# Side-chain chemistry of a minibinder for PilT

This site on the twitching motility protein PilT from Cyanophyceae poses a problem of mixed chemistry: a binder must cover exposed aromatic and aliphatic side chains while accommodating the polar groups around them. The starting design is a 67-residue minibinder that lays two helices across this surface. All structures and outcomes here are computed predictions, and none has been measured.

Target sequence: MYILNTDILLDVLKGNKQAIAWFSTLTEVPMITYTVFQELMEIVRNQEQVHQMFQFIAPLPIIWPTREESAKASAYYPQCLSYGLGSIDAEIAVCAIERSATLCTLNVKKYQVIPNLKVIKPYGRSVKEKTA

Starting design: SSSSSSSSSSDEEKEKSRAKLLEIIEEMVKVNVESAIESGMSFDDMIEMYEDLGEIFAKAMEIIDNQ

Modelled complex:
């Protein structure tokens, strides 16, 4: 089970071939958090982008943190804050850990300080160039 | 039909854009409500989900209207 971060979704929306190819290999529909959906709305500037984003997002399950999950994120805050991470990172970590899901991002290094969080880089332009 | 030209080309494009987005929005609501029911989401949490969706949808409509 995968949770997609904003950077992966932007690559798909821009027509990045590696992102689309990876997305097409999935046997289960990946999820996004409400926070990622909000971030995408801040980037959208015109009606064409609105339609493209909504057509892509509509079939994806959105994680809506329940009151119980929000309470768990609040209890997890001291650990996240001790690593210098904010409340959004605590929410993403709780959502992923509670679901035994893997966070997909191109910026794995940012999330390595969060214990028990599974993070992968699902594709990469620099990885292919350096594979020899 | 003197009134048949009541919508300009720009107004007609915005109306088509709104209608297309509304169809997508209805699908998104169905998917999210079905998922919430299957996962056993509480009624209070479902109300908050519906309000948050409405806020995002209002922002999307505002972008279309301002183009």
């Amino acid at each position: 089970m995968y949770i997609l971060n904003t950077d992966i979704l932007l690559d798909v929306l821009k027509g990045n071939k590696q992102a689309i190819a990876w997305f097409s290999t999935l046997t289960e529909v990946p999820m996004i958090t409400y926070t990622v959906f909000q971030e995408l709305m801040e980037i959208v500037r015109n009606q064409e982008q609105v339609h493209q984003m909504f057509q892509f997002i509509a079939p994806l399950p959105i994680i809506w943190p329940t009151r119980e999950e929000s309470a768990k994120a609040s209890a997890y805050y001291p650990q996240c804050l001790s690593y210098g991470l904010g409340s959004i990172d605590a929410e993403i970590a709780v959502c992923a850990i509670e679901r035994s899901a893997t966070l997909c991002t191109l910026n794995v290094k940012k999330y390595q300080v969060i214990p028990n969080l599974k993070v992968i880089k699902p594709y990469g332009r620099s990885v292919k160039e350096k594979t020899a | 039909s003197s009134s048949s030209s009541s919508s300009s080309s720009s107004d007609e494009e915005k109306e088509k854009s709104r209608a297309k987005l509304l169809e997508i929005i209805e699908e998104m609501v169905k998917v999210n409500v079905e998922s919430a029911i299957e996962s056993g989401m509480s009624f209070d949490d479902m109300i908050e989900m519906y309000e948050d969706l409405g806020e995002i949808f209002a922002k999307a409509m505002e972008i279309i209207d301002n183009q």

Each candidate is made from, and compared with, the best design so far, called the incumbent. Changed positions always belong to the binder.

## 1. Positions 52 and 53

The candidate changes D to N at position 52 and L to I at position 53, in the second helix. Both original residues lie against target W64, and D52 also meets target Y34. The pair is predicted to be neutral, so the starting design stays. The new side chains keep the same partners, suggesting that this patch tolerates conservative substitutions.

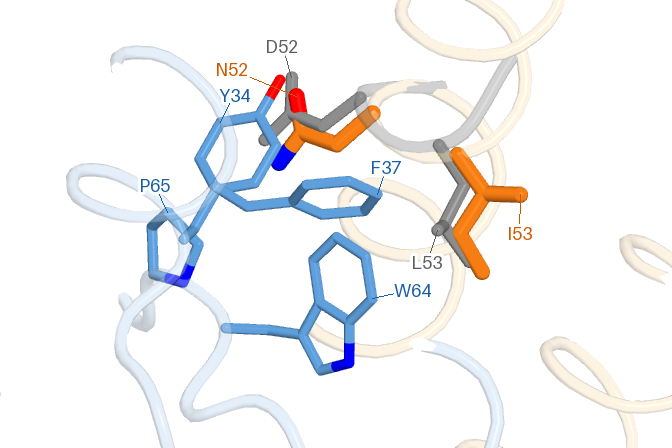
D to N at position 52 and L to I at position 53 near target Y34 and W64, with old side chains gray, new ones orange and target residues blue. The close-ups each come from a single predicted structure, whose polar contacts are dashed; only those that persist from model to model count as bonds in the text.

## 2. Positions 35 and 44

Here the changes are S to H at position 35, in the first helix, and D to E at position 44, in the second. Neither old residue touches the target consistently. The candidate is predicted to be beneficial and becomes the incumbent. Binder H35 reaches target loop residues M31 and P61, while binder E44 has no steady partner. Added coverage by the imidazole ring is the likeliest reason, although the changes are not tested separately.

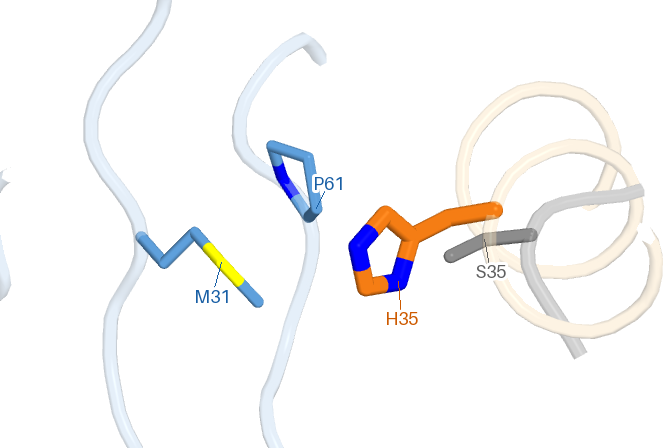
S to H at position 35, beside target M31 and P61.

## 3. Positions 27 and 35

E to V at position 27 accompanies H to Y at position 35. In the incumbent, E27 rests on target A58, and H35 on target M31 and P61. The predicted effect is strongly deleterious, and the pair is dropped. No reliable binding arrangement emerges, so contacts cannot explain the loss. Tyrosine may be too large here, or valine may weaken the helix.

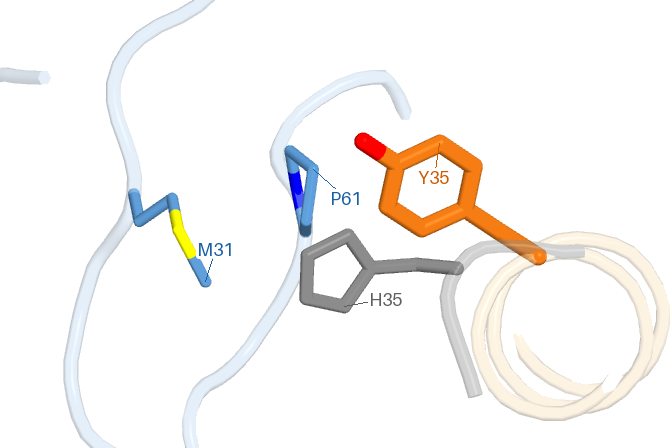
H to Y at position 35, overlaid on the incumbent's pose near target M31 and P61.

## 4. Positions 53 and 60

This candidate changes L to D at position 53 and A to V at position 60, whose original side chains touch target W64 and F54, respectively. It is predicted to be strongly deleterious and is set aside. The binder can no longer be placed with confidence. Burying a carboxylate against tryptophan is probably costly, though crowding by valine could contribute.

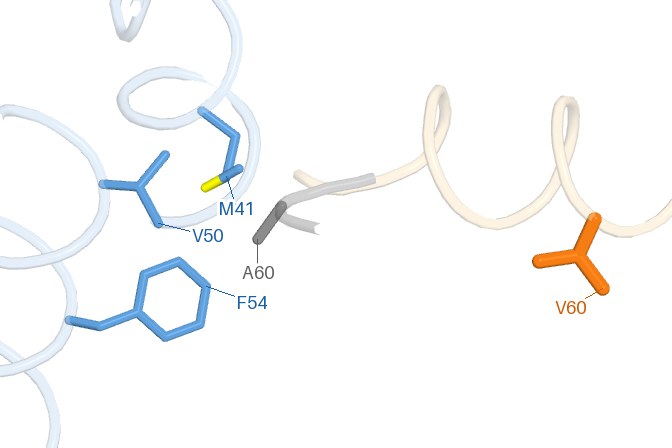
A to V at position 60, superimposed on the incumbent's pose near target M41, V50 and F54.

## 5. Positions 20 and 25

The first helix receives K to Q at position 20 and I to V at position 25. The lysine lies along target H51, and the isoleucine against target F54. The prediction is neutral, leaving the incumbent in place. Glutamine only grazes the histidine, while valine still reaches the phenylalanine, so a little side-chain length appears dispensable here.

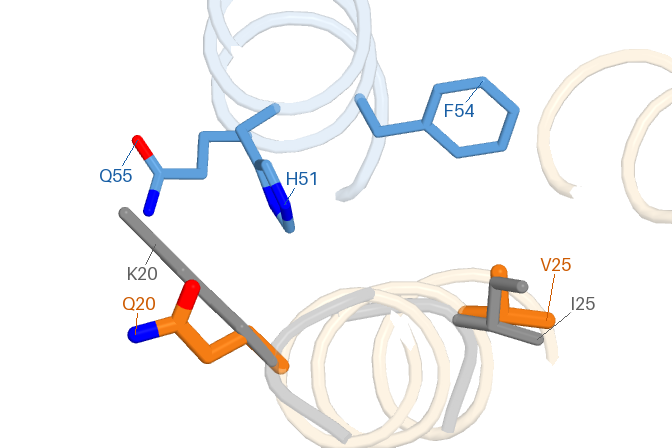
K to Q at position 20 and I to V at position 25, with target H51, F54 and Q55.

## 6. Positions 35 and 59

H to M at position 35 replaces the ring touching target M31 and P61, and K to R at position 59 replaces a salt-bridge partner of target E42. Together they are predicted to be strongly deleterious, and neither is kept. Methionine retains only target P61, while arginine lies against target M41 and E42 without the salt bridge. Either reduced loop coverage or the missing ion pair could be responsible.

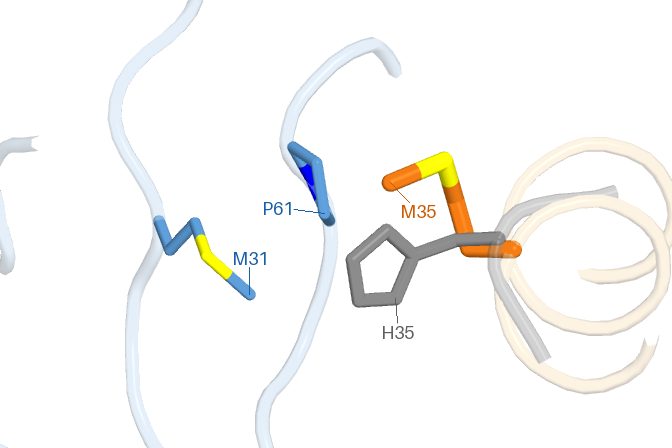
H to M at position 35, near target M31 and P61.

## 7. Positions 30 and 32

The changes are K to E at position 30 and N to Q at position 32, both in the first helix. The lysine has no steady target contact, while the asparagine touches target I62 and W64 and hydrogen-bonds to the I62 backbone. This pair is predicted to be beneficial and is carried forward.

Glutamine keeps those interactions, adds a hydrogen bond to the backbone of target L60 and meets target P61. Its extra methylene plausibly brings the amide within better reach of the loop. Binder E30 has no steady partner, though an indirect contribution remains possible.

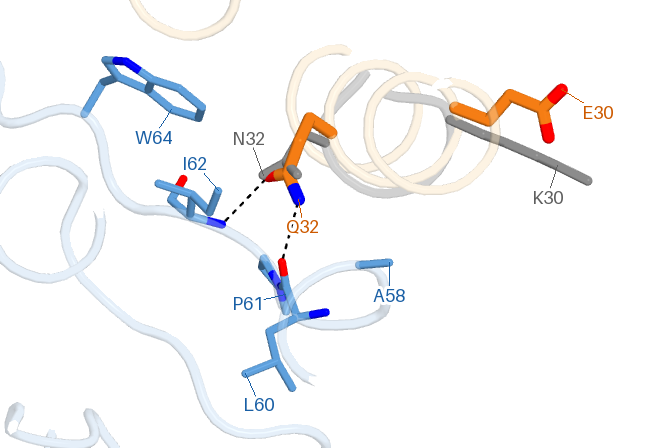
N to Q at position 32 and K to E at position 30, with target L60, P61, I62 and W64.

## 8. Positions 20 and 60

K to M at position 20 is paired with A to M at position 60. The old residues contact target H51 and F54, respectively. The result is predicted to be deleterious, so the incumbent stands. Binder M20 stays on target H51, and binder M60 spreads across target M41, V44, V50 and F54. Despite that wider reach, the bulk at position 60 may keep the helix from seating closely.

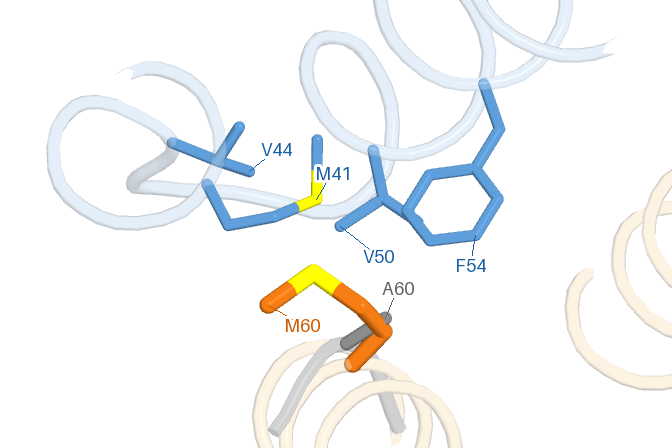
A to M at position 60, among target M41, V44, V50 and F54.

## 9. Positions 59 and 63

The second helix takes K to A at position 59 and I to V at position 63. In this incumbent, the lysine leans on target M41, and the isoleucine on target N46 and V50. Predicted to be deleterious, the candidate is discarded. Alanine loses steady contact, whereas valine keeps its partners and adds target R45. This points tentatively to the loss of lysine's long side chain.

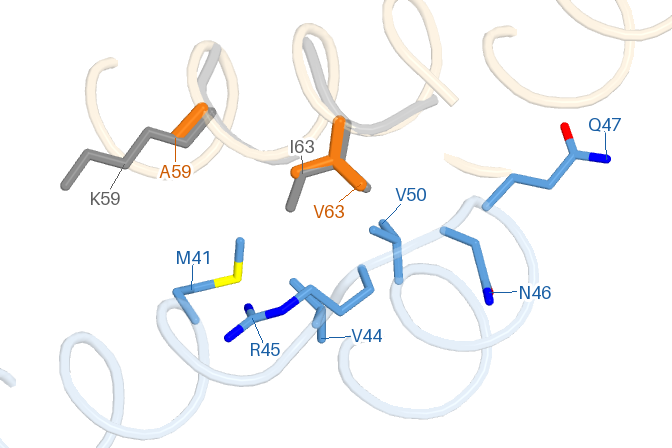
I to V at position 63 and K to A at position 59, with target M41, R45, N46 and V50.

## 10. Positions 44 and 53

This candidate combines E to Q at position 44, which has no steady contact, with L to Q at position 53, which sits on target W64. The combination is predicted to be strongly deleterious and is not retained. Its placement on the target is uncertain. With isoleucine tolerated earlier and the aspartate candidate faring badly, position 53 seems to need a nonpolar side chain, although each comparison includes another change.

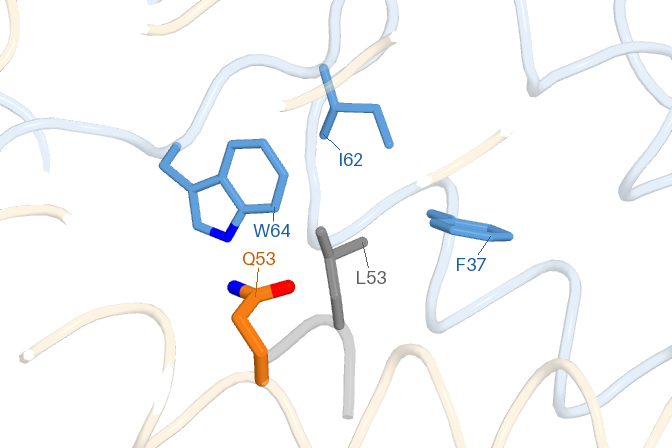
L to Q at position 53, laid over the incumbent's pose near target F37, I62 and W64.

## 11. Positions 32 and 35

Q to N at position 32 and H to S at position 35 restore the starting residues. The glutamine bonds to the backbone of target L60 and I62, and the histidine touches target P61. The reversal is predicted to be deleterious, so both incumbent residues stay. Asparagine loses the bond to target L60, and serine merely brushes target P61. This supports the inference that reaching the loop matters, without separating the two positions.

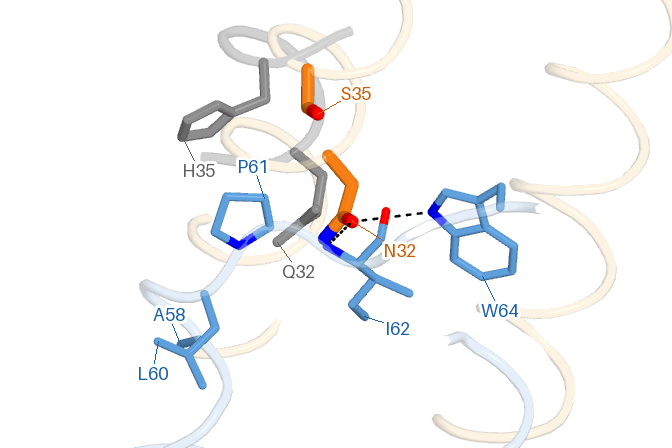
Q to N at position 32 and H to S at position 35, beside target L60, P61 and I62.

## 12. Positions 48 and 63

The changes are E to A at position 48, which lacks a steady partner, and I to D at position 63, which contacts target N46 and V50. The prediction is strongly deleterious, and the incumbent remains. No dependable complex is obtained. A charge beside target V50 is a plausible cause, since aspartate would shed water without an obvious compensating interaction.

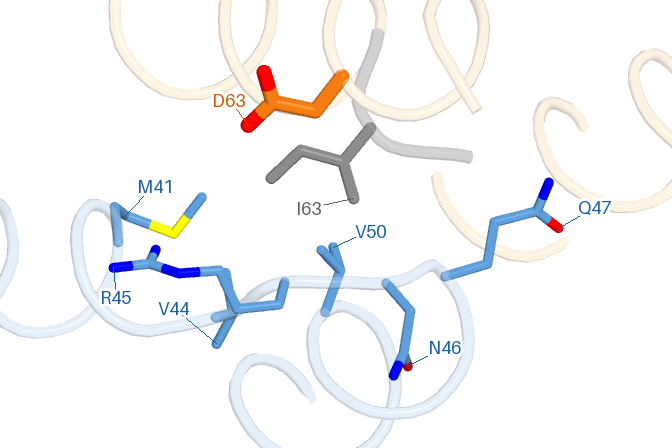
I to D at position 63, overlaid on the incumbent's pose near target V44, N46 and V50.

## 13. Positions 28 and 49

M to F at position 28 comes with M to I at position 49. Binder M28 nestles among target F37, F54, I57 and A58, and binder M49 touches target W64. These changes are predicted to be strongly deleterious and are dropped. Phenylalanine trades target F54 for I62, and binder I25 also loses target F54, while the new isoleucine keeps target W64. A rigid ring may fit this hollow less well than flexible methionine.

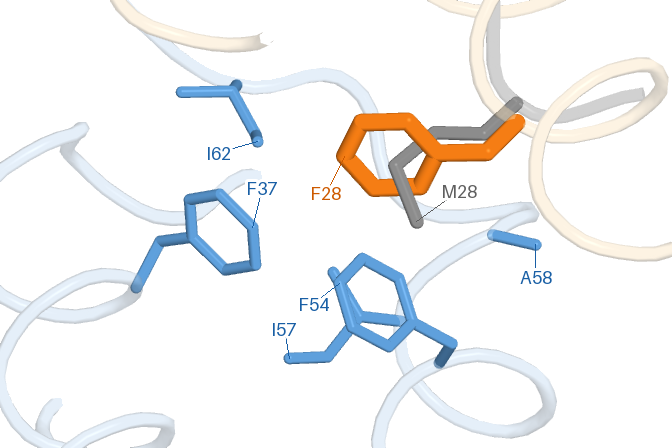
M to F at position 28, among target F37, F54, I57, A58 and I62.

## 14. Positions 17 and 31

The candidate changes S to Y at position 17 and V to L at position 31. The serine hydrogen-bonds to target Q47 and H51, and the valine meets target P59. A deleterious effect is predicted, so neither change is adopted. Both new residues keep their neighbors, but tyrosine forms none of serine's hydrogen bonds. Its hydroxyl probably sits too far from the helix to replace them.

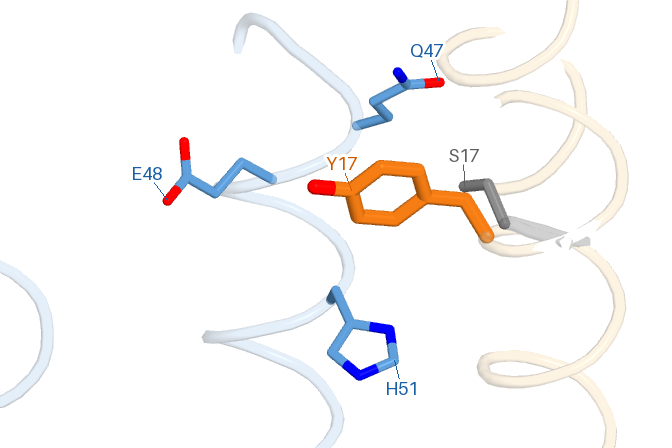
S to Y at position 17, near target Q47, E48 and H51.

## 15. Positions 20 and 57

K to L at position 20 and F to M at position 57 alter residues lying on target H51 and F54, respectively. The pair is predicted to be neutral and is not carried forward. Leucine keeps the histidine contact, while methionine has no steady partner. Position 57 may contribute little, or gains elsewhere, including a hydrogen bond from binder Q32 to target W64, may compensate.

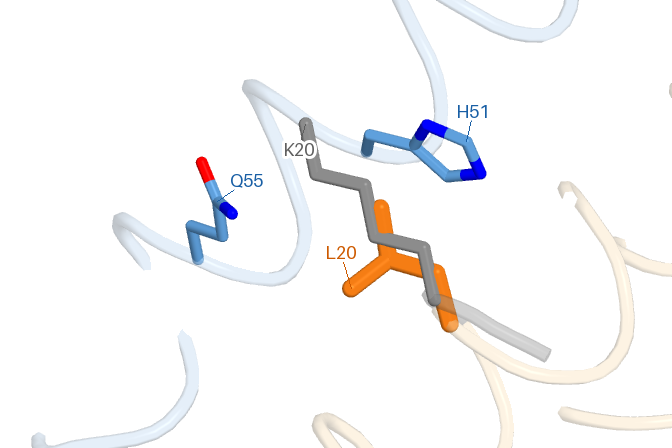
K to L at position 20, beside target H51 and Q55.

## 16. Positions 52 and 56

D to R at position 52 joins I to F at position 56. The aspartate hydrogen-bonds with target Y34 and W64, and the isoleucine touches target Y34, F37 and M41. The net effect is predicted to be neutral, and the incumbent holds. Arginine keeps the aromatic neighbors without the hydrogen bonds, while phenylalanine additionally reaches target Q38 and W64. Broader packing may offset the lost polar interactions.

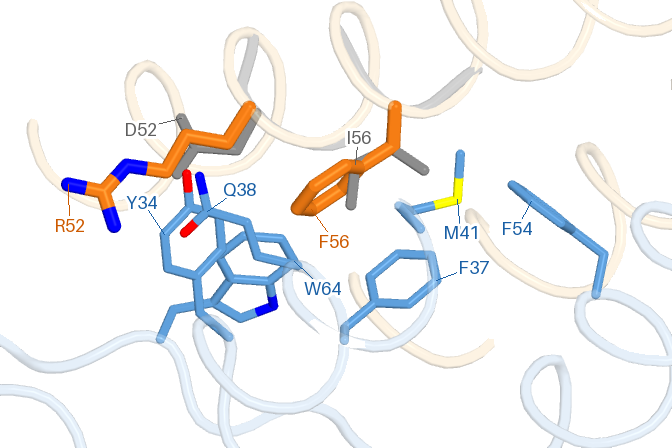
I to F at position 56 and D to R at position 52, with target Y34, F37, Q38, M41 and W64.

## 17. Positions 9 and 56

The changes are S to L at position 9, a loop residue with no steady contact, and I to Y at position 56, which touches target Y34, F37 and M41. The candidate is predicted to be beneficial and becomes the incumbent.

Tyrosine rests on target F37 and M41 and hydrogen-bonds to target Q38, which phenylalanine's side chain cannot do. That hydroxyl may explain the gain, but leucine also reaches target Q47 and binder E44 gains a salt bridge to target R67, so the credit is unresolved.

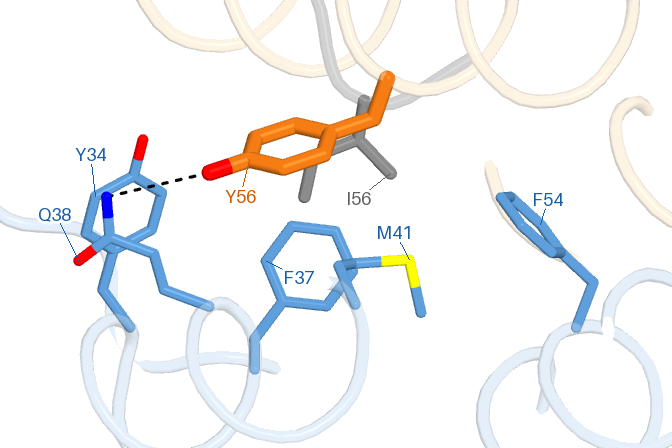
I to Y at position 56, near target Y34, F37, Q38 and M41.

## The resulting design and the target's preferences

Candidate 17 is the best overall and is predicted to be far better than the start. It carries L9, E30, Q32, H35, E44 and Y56, accumulated from candidates 2, 7 and 17.

Final design: SSSSSSSSLSDEEKEKSRAKLLEIIEEMVEVQVEHAIESGMSFEDMIEMYEDLGEYFAKAMEIIDNQ

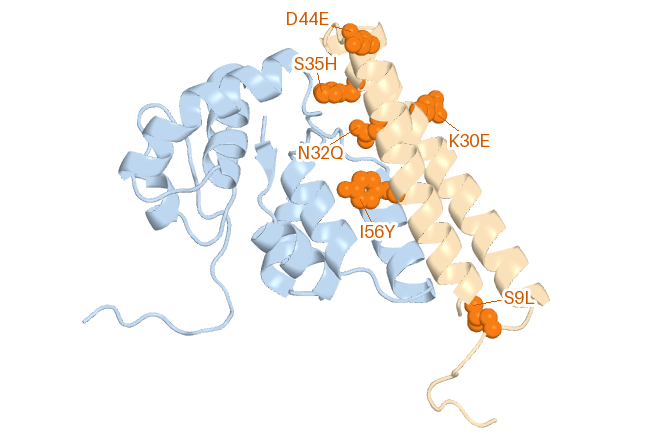
The final complex, with the target pale blue, the binder pale orange and side chains that differ from the start as orange spheres.

The predictions favor a nonpolar center. Binder L21, I24, flexible M28 and small A60 surround target F54, binder M49 and L53 cover target W64, and binder I63 meets target V50. Around this center, they favor polar groups of suitable reach: serine at position 17 for target Q47 and H51, glutamine at 32 for the backbone of target L60 and I62, histidine at 35 against target P61, and tyrosine at 56 for target Q38. Acidic binder residues E44, D45 and E48 pair with target R67 in the final model.

Binder positions 20, 25, 52 and 57 appear more tolerant. The predictions argue against polar side chains at 53, a carboxylate at 63, extra bulk at 17, 28 or 60, and the tested replacements for binder H35 and K59. Because every candidate carries paired changes, each of these single-position preferences remains an inference.